Side-chain swaps in a nanobody against a RelE/ParE family toxin

Target, a type II toxin-antitoxin system RelE/ParE family toxin from Bacteroidota: MVEINWTKQAVKDIDNIAEFIAKDSEHYAQIQVQRLLLSVKPLERFPKRGKVVPEKQDPSIREVLVGSYRVIYRIVSKTRIDVPFITANDYLKTALPSKQNNHFFFGWVS

Starting nanobody, numbered sequentially along the chain: QVQLQESGGGLVQAGGSLRVSCAASGRTVPGLSFAWFRQAPGKEREFLAAMLSGDIIIYGDSVRGRFTISRDYAKNSVDLQLDGLRPEDTAVYYCAANRKRVIYIRGSRYDYWGQGTQVTVSS

The predicted pose of the binder on its target:
């Protein structure tokens, strides 16, 4: 089986997501954290199950979608996957920090 | 001020079970979130389990299905039942708490810590 390594940054992202959601619902924050943690379990057997991240054009860098979030992972070797960070799956709010280029992945974002 | 005190550590044979307890005392106990961590020599502190209230619980991947966090209202403690223990579970087990009603995976987000209880699993 492939070992899953949650980096320090990815764990920080989980905590920040939990704190953000808990402002509205402590219960839903809990559900989302569990979904994020569990989302990578299938990769232990099927490391290529996630979609290749189109903006990287590197078949070792892939994603799993969890509601409003993308769990980014890298296939480091036959025995190891790293999860370097989690990012938002809301391109209207977070995928357009610059107005100079609008060819970002997954279509137009204002 | 919250003081946390772990108990229940010890030596156990592989495949055995152990129950560690975290007693909280102080003037402001209600509303805390509680977590269990462990740290083996030369390794980083690892998140094991946490609870916010009786029904809001998170487990770390490495312990899901083997460890169970629960609240003991008679003892006013948050307990961690350790089942199916293996030598790799040998570590100091720490209880932590924070005043926010949020469960965090990172230990640095917790305000209060116990001194730890040693769990040693022999083969």
């Amino acid at each position: 089986m492939v070992e899953i390594n949650w980096t320090k940054q990815a764990v920080k992202d989980i905590d920040n997501i939990a704190e953000f959601i808990a402002k509205d619902s402590e219960h839903y924050a809990q559900i989302q954290v569990q979904r994020l943690l569990l989302s990578v379990k299938p990769l232990e057997r099927f490391p290529k199950r996630g979609k290749v991240v189109p903006e990287k054009q590197d078949p070792s860098i892939r994603e799993v979608l969890v509601g409003s979030y993308r769990v980014i992972y890298r296939i480091v070797s036959k025995t190891r996957i790293d999860v370097p960070f989690i990012t938002a799956n809301d391109y209207l709010k977070t995928a357009l920090p610059s107005k100079q280029n609008n060819h970002f992945f997954f279509g137009w974002v204002s | 001020q919250v003081q946390l005190q772990e108990s229940g550590g010890g030596l156990v044979q592989a495949g055995g079970s152990l129950r560690v307890s975290c007693a909280a005392s102080g003037r402001t106990v209600p509303g805390l979130s509680f977590a269990w961590f462990r740290q083996a020599p030369g390794k980083e502190r690892e998140f094991l389990a946490a609870m916010l209230s009786g029904d809001i619980i998170i487990y770390g991947d490495s312990v899901r299905g083997r460890f169970t966090i629960s609240r003991d209202y008679a003892k006013n403690s948050v307990d961690l039942q350790l089942d199916g223990l293996r030598p790799e579970d040998t570590a100091v087990y720490y209880c932590a708490a924070n005043r926010k009603r949020v469960i965090y995976i990172r230990g640095s987000r917790y305000d209060y810590w116990g001194q730890g209880t040693q769990v040693t699993v022999s083969s």

All structures and binding outcomes here are predictions from computed models, not measurements.

Mutant 1. Should I56A be made in CDR2, recognition of the target is predicted to improve. Alanine keeps isoleucine's contact with target Q30, suggesting that the extra bulk is unnecessary. Elsewhere in the binder, L52 eases off target E26, I105 reaches target V33, and framework D61 forms a salt bridge with target K41, though close to the like-charged target E44. This mutant becomes the parent sequence.

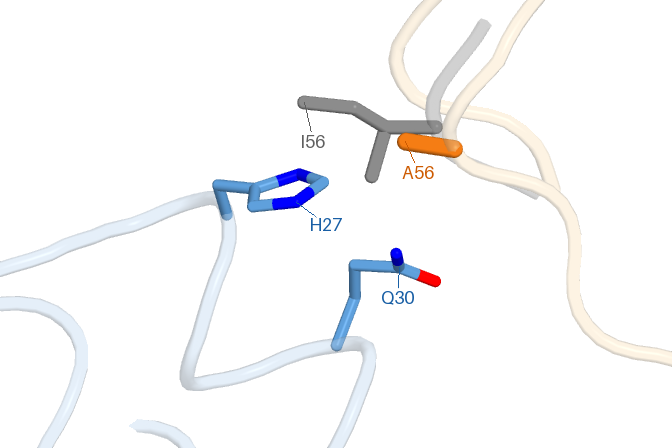
I56A beside target H27 and Q30, with the old side chain gray, the new one orange and target residues blue. Only one of the repeated predictions is pictured each time, with dashes for its possible hydrogen bonds; the discussion ignores those that don't recur across predictions.

Mutant 2. For L52S in CDR2, the computed result is a loss in binding relative to the parent sequence. Leucine only grazes target E26, and serine only grazes target Q30. Binder I105 gains packing, but D61 and K100 lose their salt bridges, so leucine may matter indirectly, by supporting the loops.

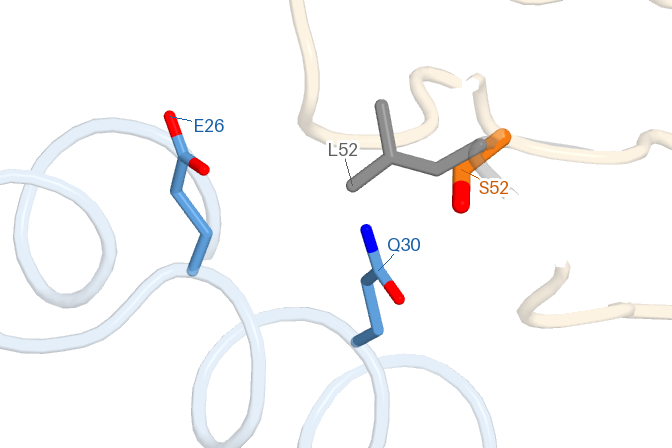
L52S with target E26 and Q30.

Mutant 3. The V102I variant, changed in CDR3, is predicted to bind the target better. Valine rests on target A18 alone, while isoleucine also reaches E19 and A22. The added carbon probably covers more of this alanine-rich helix surface. The swap is carried forward.

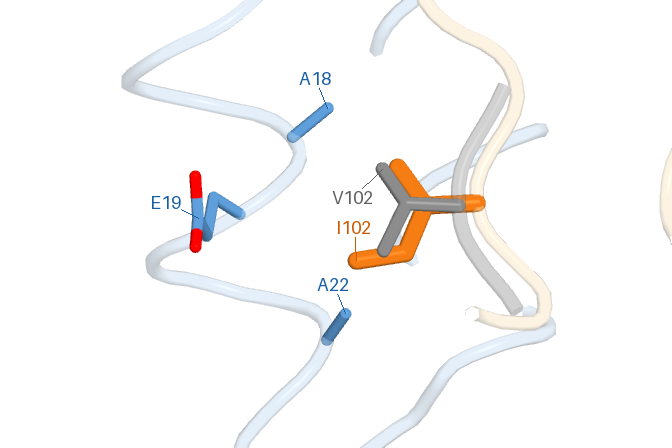
V102I with target A18, E19 and A22.

Mutant 4. Here's the takeaway for K100Y in CDR3: predicted binding deteriorates sharply. Lysine forms a salt bridge with target E19, which neutral tyrosine cannot do. The mutant has no reliable modelled pose, so the lost charge is only a plausible cause.

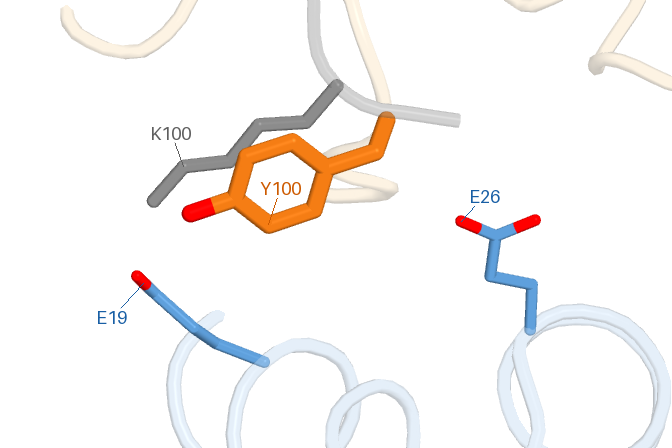
K100Y laid onto the parent sequence's pose, with target E19 and E26.

Mutant 5. The R106G swap in CDR3 boosts predicted affinity. Arginine's packing against target V11, K12 and D15 disappears, as does its salt bridge with D15, but the backbone hydrogen bond to D15 survives. Binder I105 now reaches target I14 and L37, and binder R109 settles against D15. Removing the side chain seems to let its neighbors fit more closely. The swap joins the parent sequence.

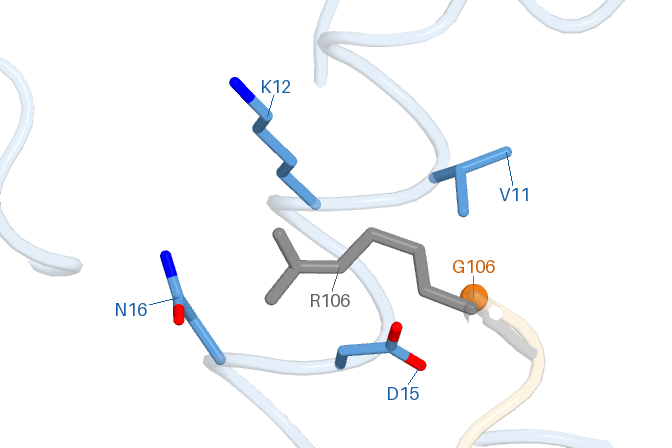
R106G with target V11, K12, D15 and N16.

Mutant 6. With I102L, recognition of the target is expected to deteriorate greatly. Leucine still touches target E19 and A22 but loses A18. The two side chains are the same size, so isoleucine's branch near the backbone probably provides the better fit.

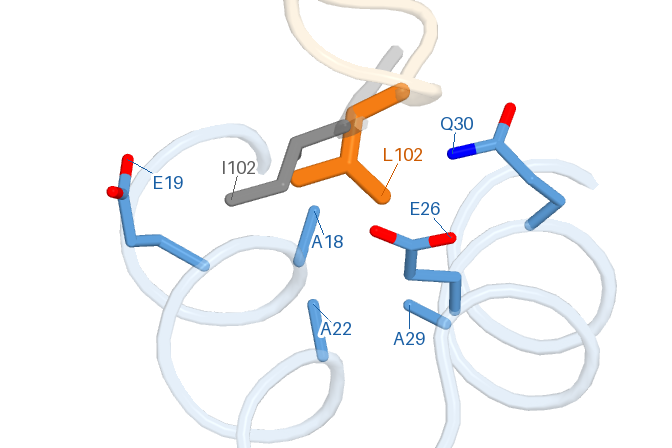
I102L with target A18, E19, A22, E26, A29 and Q30.

Mutant 7. When Y104L in CDR3 is modelled, the result is a large loss in binding. Both residues lie against target D15, while elsewhere binder A56 leaves target Q30 and binder I102 gains target E26. Tyrosine's broad ring may help seat the loop in a way leucine cannot.

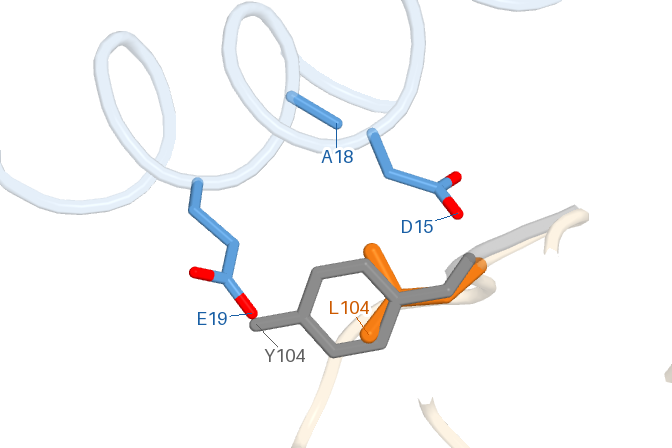
Y104L with target D15, A18 and E19.

Mutant 8. The R109G variant, changed in CDR3, is predicted to bind about as well as the parent sequence. Arginine lies against target D15, hydrogen-bonds to N16 and forms a salt bridge with E19, whereas glycine makes no lasting contact. Those interactions appear dispensable, but with no gain, R109 stays.

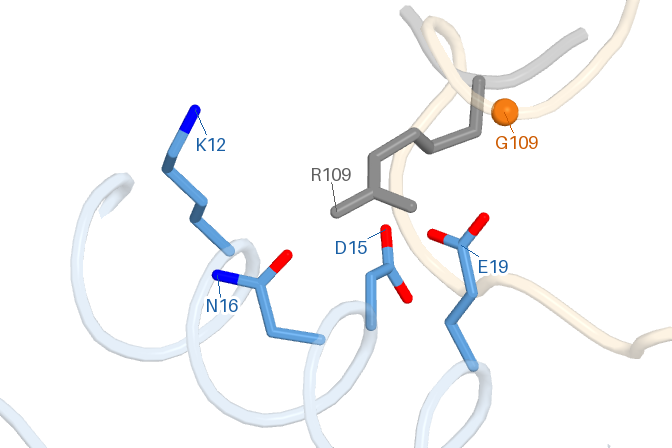
R109G with target K12, D15, N16 and E19.

Mutant 9. For R109K, the takeaway is that predicted binding holds steady. Lysine keeps the packing on target D15 and the salt bridge with E19, losing the hydrogen bond to N16. This agrees with the tolerance of glycine, and the parent sequence is unchanged.

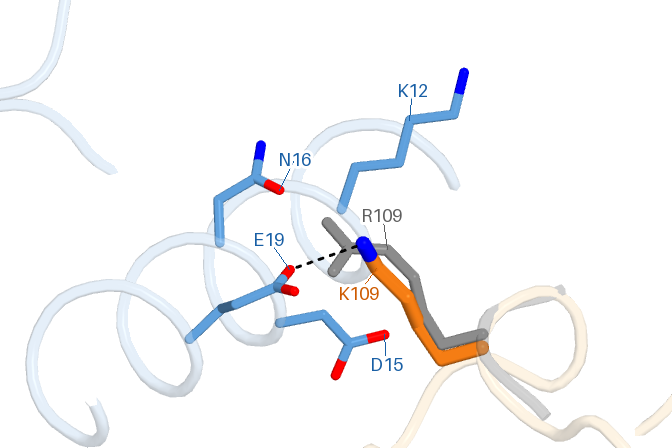
R109K with target K12, D15, N16 and E19.

Mutant 10. The Y104E swap severely compromises predicted affinity. It replaces the ring resting on target D15 with a negative charge, likely unwelcome near D15 and E19. No dependable pose emerges to confirm this, and repulsion cannot be the whole story, since neutral leucine also fares badly.

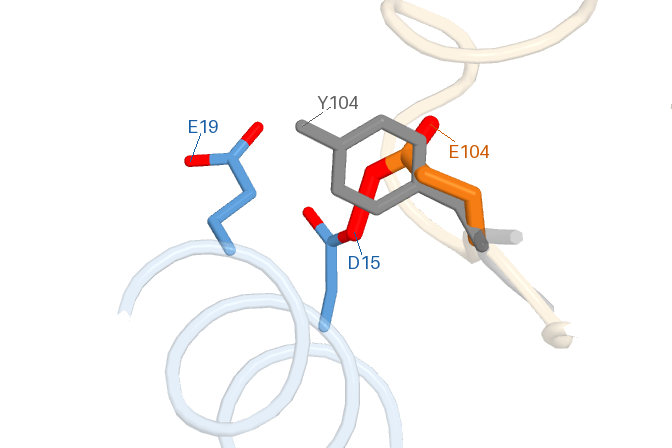
Y104E with target D15 and E19.

Mutant 11. Should Y104H be made, predicted recognition falls steeply. Histidine packs against and hydrogen-bonds to both target D15 and E19, where tyrosine simply rests on D15, although binder I58 loses target Q30. The new bonds do not explain the outcome; tyrosine's larger ring may matter more than polar pairing.

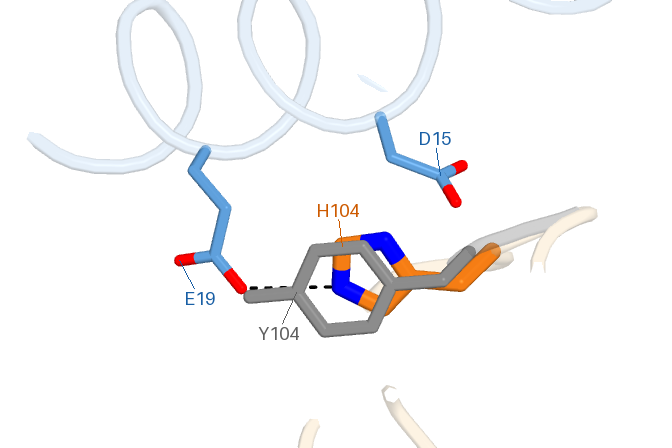
Y104H with target D15 and E19.

Mutant 12. Binding computed for G106Y shows a large loss relative to the parent sequence. Tyrosine keeps the backbone bond to target D15 and adds packing on V11 and K12. However, binder I105 trades target I14 for V33, and binder R109 lifts off D15. As with arginine, bulk here seems to displace the neighbors.

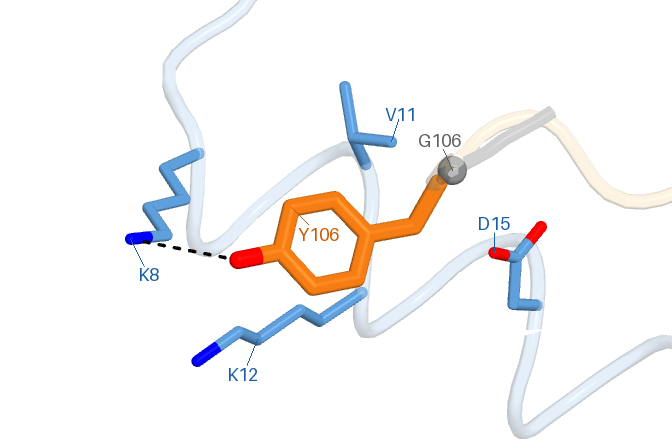
G106Y with target K8, V11, K12 and D15.

Mutant 13. The I102F variant is expected to bind far worse. Phenylalanine keeps target A18 and A22, leaves E19, and extends to E26, A29 and Q30. New hydrogen bonds appear elsewhere, but binder K100 and R101 lose their salt bridges with target E19 and E26. The ring is probably too large to fit without rearranging the interface.

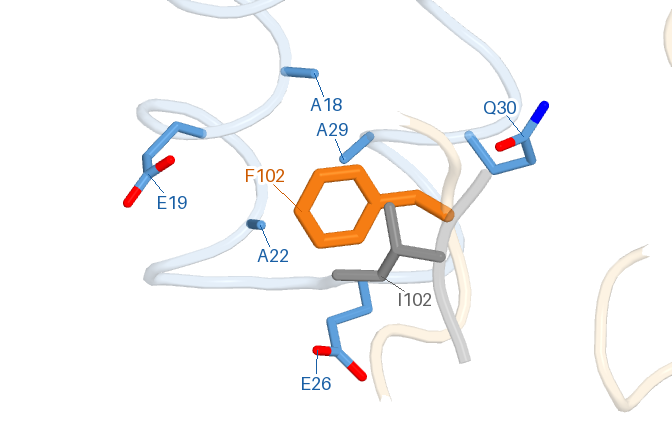
I102F with target A18, E19, A22, E26, A29 and Q30, the old binder laid onto the new pose.

Mutant 14. The takeaway for A56F is that modelled binding deteriorates. Phenylalanine rests on target H27 instead of Q30. Binder I58 also loses Q30, and binder R64 approaches the like-charged target K41, despite some new contacts elsewhere. Alanine outperforms both isoleucine and phenylalanine, suggesting that a small residue fits best.

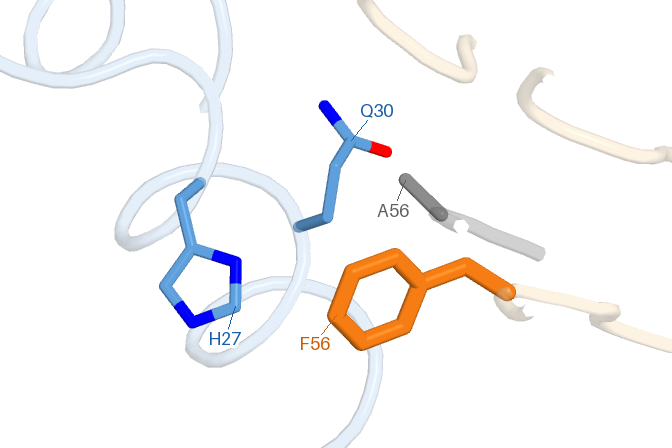
A56F with target H27 and Q30.

Mutant 15. The Y104Q swap greatly compromises computed affinity. Flexible, polar glutamine replaces the ring against target D15, and the model finds no trustworthy pose. Together with leucine, glutamate and histidine, this points to a need for tyrosine's size and shape.

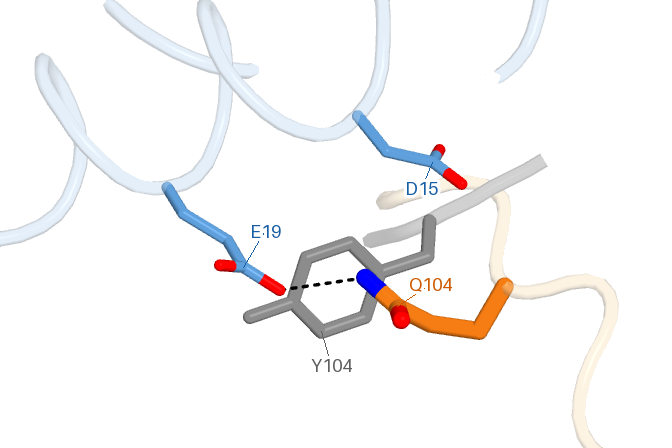
Y104Q with target D15 and E19.

Mutant 16. With R109V, recognition is predicted to deteriorate sharply. Valine holds none of arginine's contacts with target D15, N16 and E19, the pose shifts, and binder K100 loses its salt bridge with E19. Glycine gives up the same arginine contacts without penalty, so the likelier cause is valine's branched shape disturbing the loop.

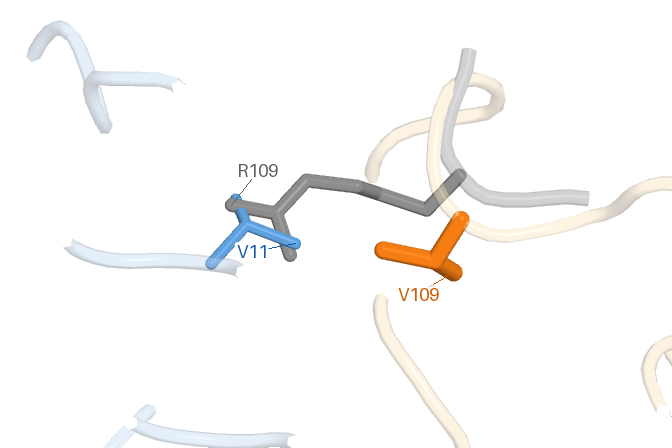
R109V with target V11, the old binder laid onto the new pose.

Mutant 17. For L52Q, the modelled result is weaker binding than the parent sequence. Leucine now has no lasting target contact, and glutamine merely brushes target E26 and Q30. These contacts explain little, but the cost of both polar replacements suggests a hydrophobic role within the binder.

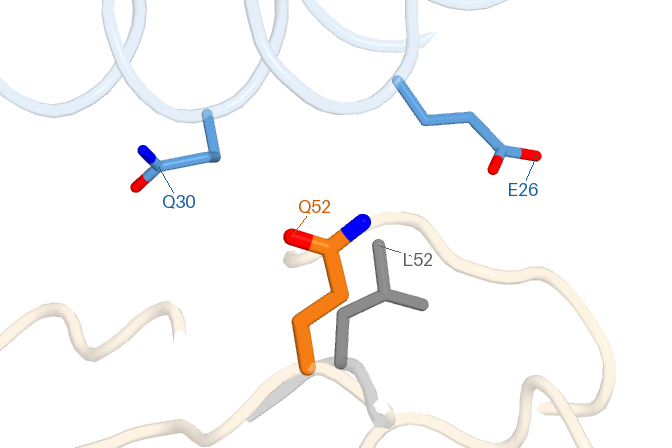
L52Q with target E26 and Q30.

Mutant 18. The I105L variant, changed in CDR3, is predicted to bind much worse. Leucine retains target I14 and L37 and the backbone bond to D15, but loses V11. This hydrophobic patch appears sensitive to where the side chain branches.

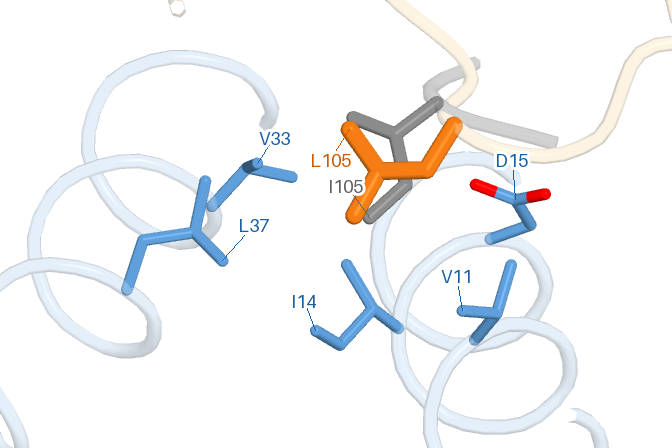
I105L with target V11, I14, D15, V33 and L37.

Mutant 19. Here's the takeaway for I58V in CDR2: predicted binding holds steady. Valine keeps isoleucine's contacts with target Q30 and V33 and adds Q34. Binder Y59 gains a backbone hydrogen bond with target Q34, and binder R64 meets target L38. These additions bring no clear benefit, so I58 stays.

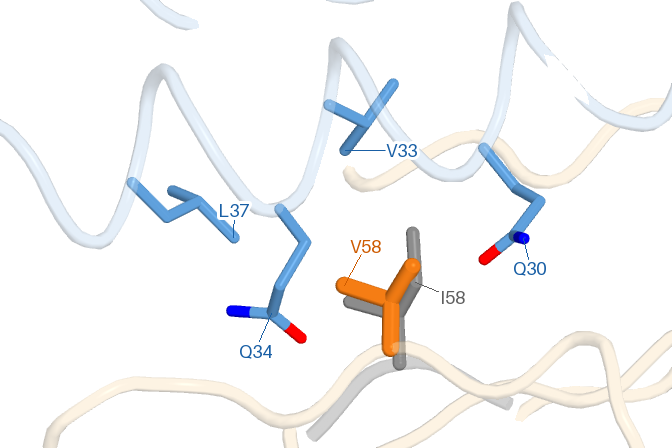
I58V with target Q30, V33, Q34 and L37.

The best design is I56A/V102I/R106G, which has a confidently modelled interface and is predicted to bind far better than the starting nanobody.

Final sequence: QVQLQESGGGLVQAGGSLRVSCAASGRTVPGLSFAWFRQAPGKEREFLAAMLSGDAIIYGDSVRGRFTISRDYAKNSVDLQLDGLRPEDTAVYYCAANRKRIIYIGGSRYDYWGQGTQVTVSS

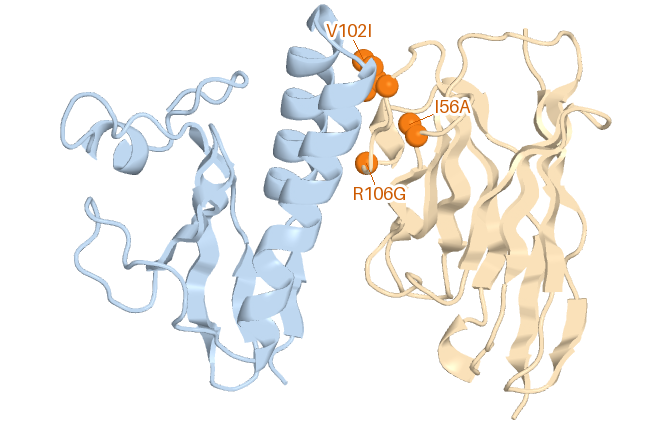
The final complex, with the target pale blue, the binder pale orange and side chains that differ from the start as orange spheres.

The predictions favor a binder whose CDR3 fits closely against the target's helices. They prefer isoleucine at binder 102, over target A18, E19 and A22, and at binder 105, over target V11, I14 and L37. Binder 104 is best as tyrosine against target D15, and binder 106 as glycine, bonding to D15 through its backbone. In CDR2, they favor alanine at 56 beside target Q30, isoleucine or valine at 58 against target Q30 and V33, and leucine at 52.

Charge pairs complete the modelled interface: binder K100 with target E19, binder R101 with target E26, binder D61 with target K41, and binder E44 with target K8. Of these, only K100 is swapped, and the predictions favor keeping it. Binder 109 accepts arginine, lysine or glycine.

The models argue against bulk at binder 56 and 106, leucine at 102 or 105, phenylalanine at 102, polar residues at 52, valine at 109, and every replacement tried for Y104. Throughout, a close fit appears to matter more for predicted binding than extra contacts.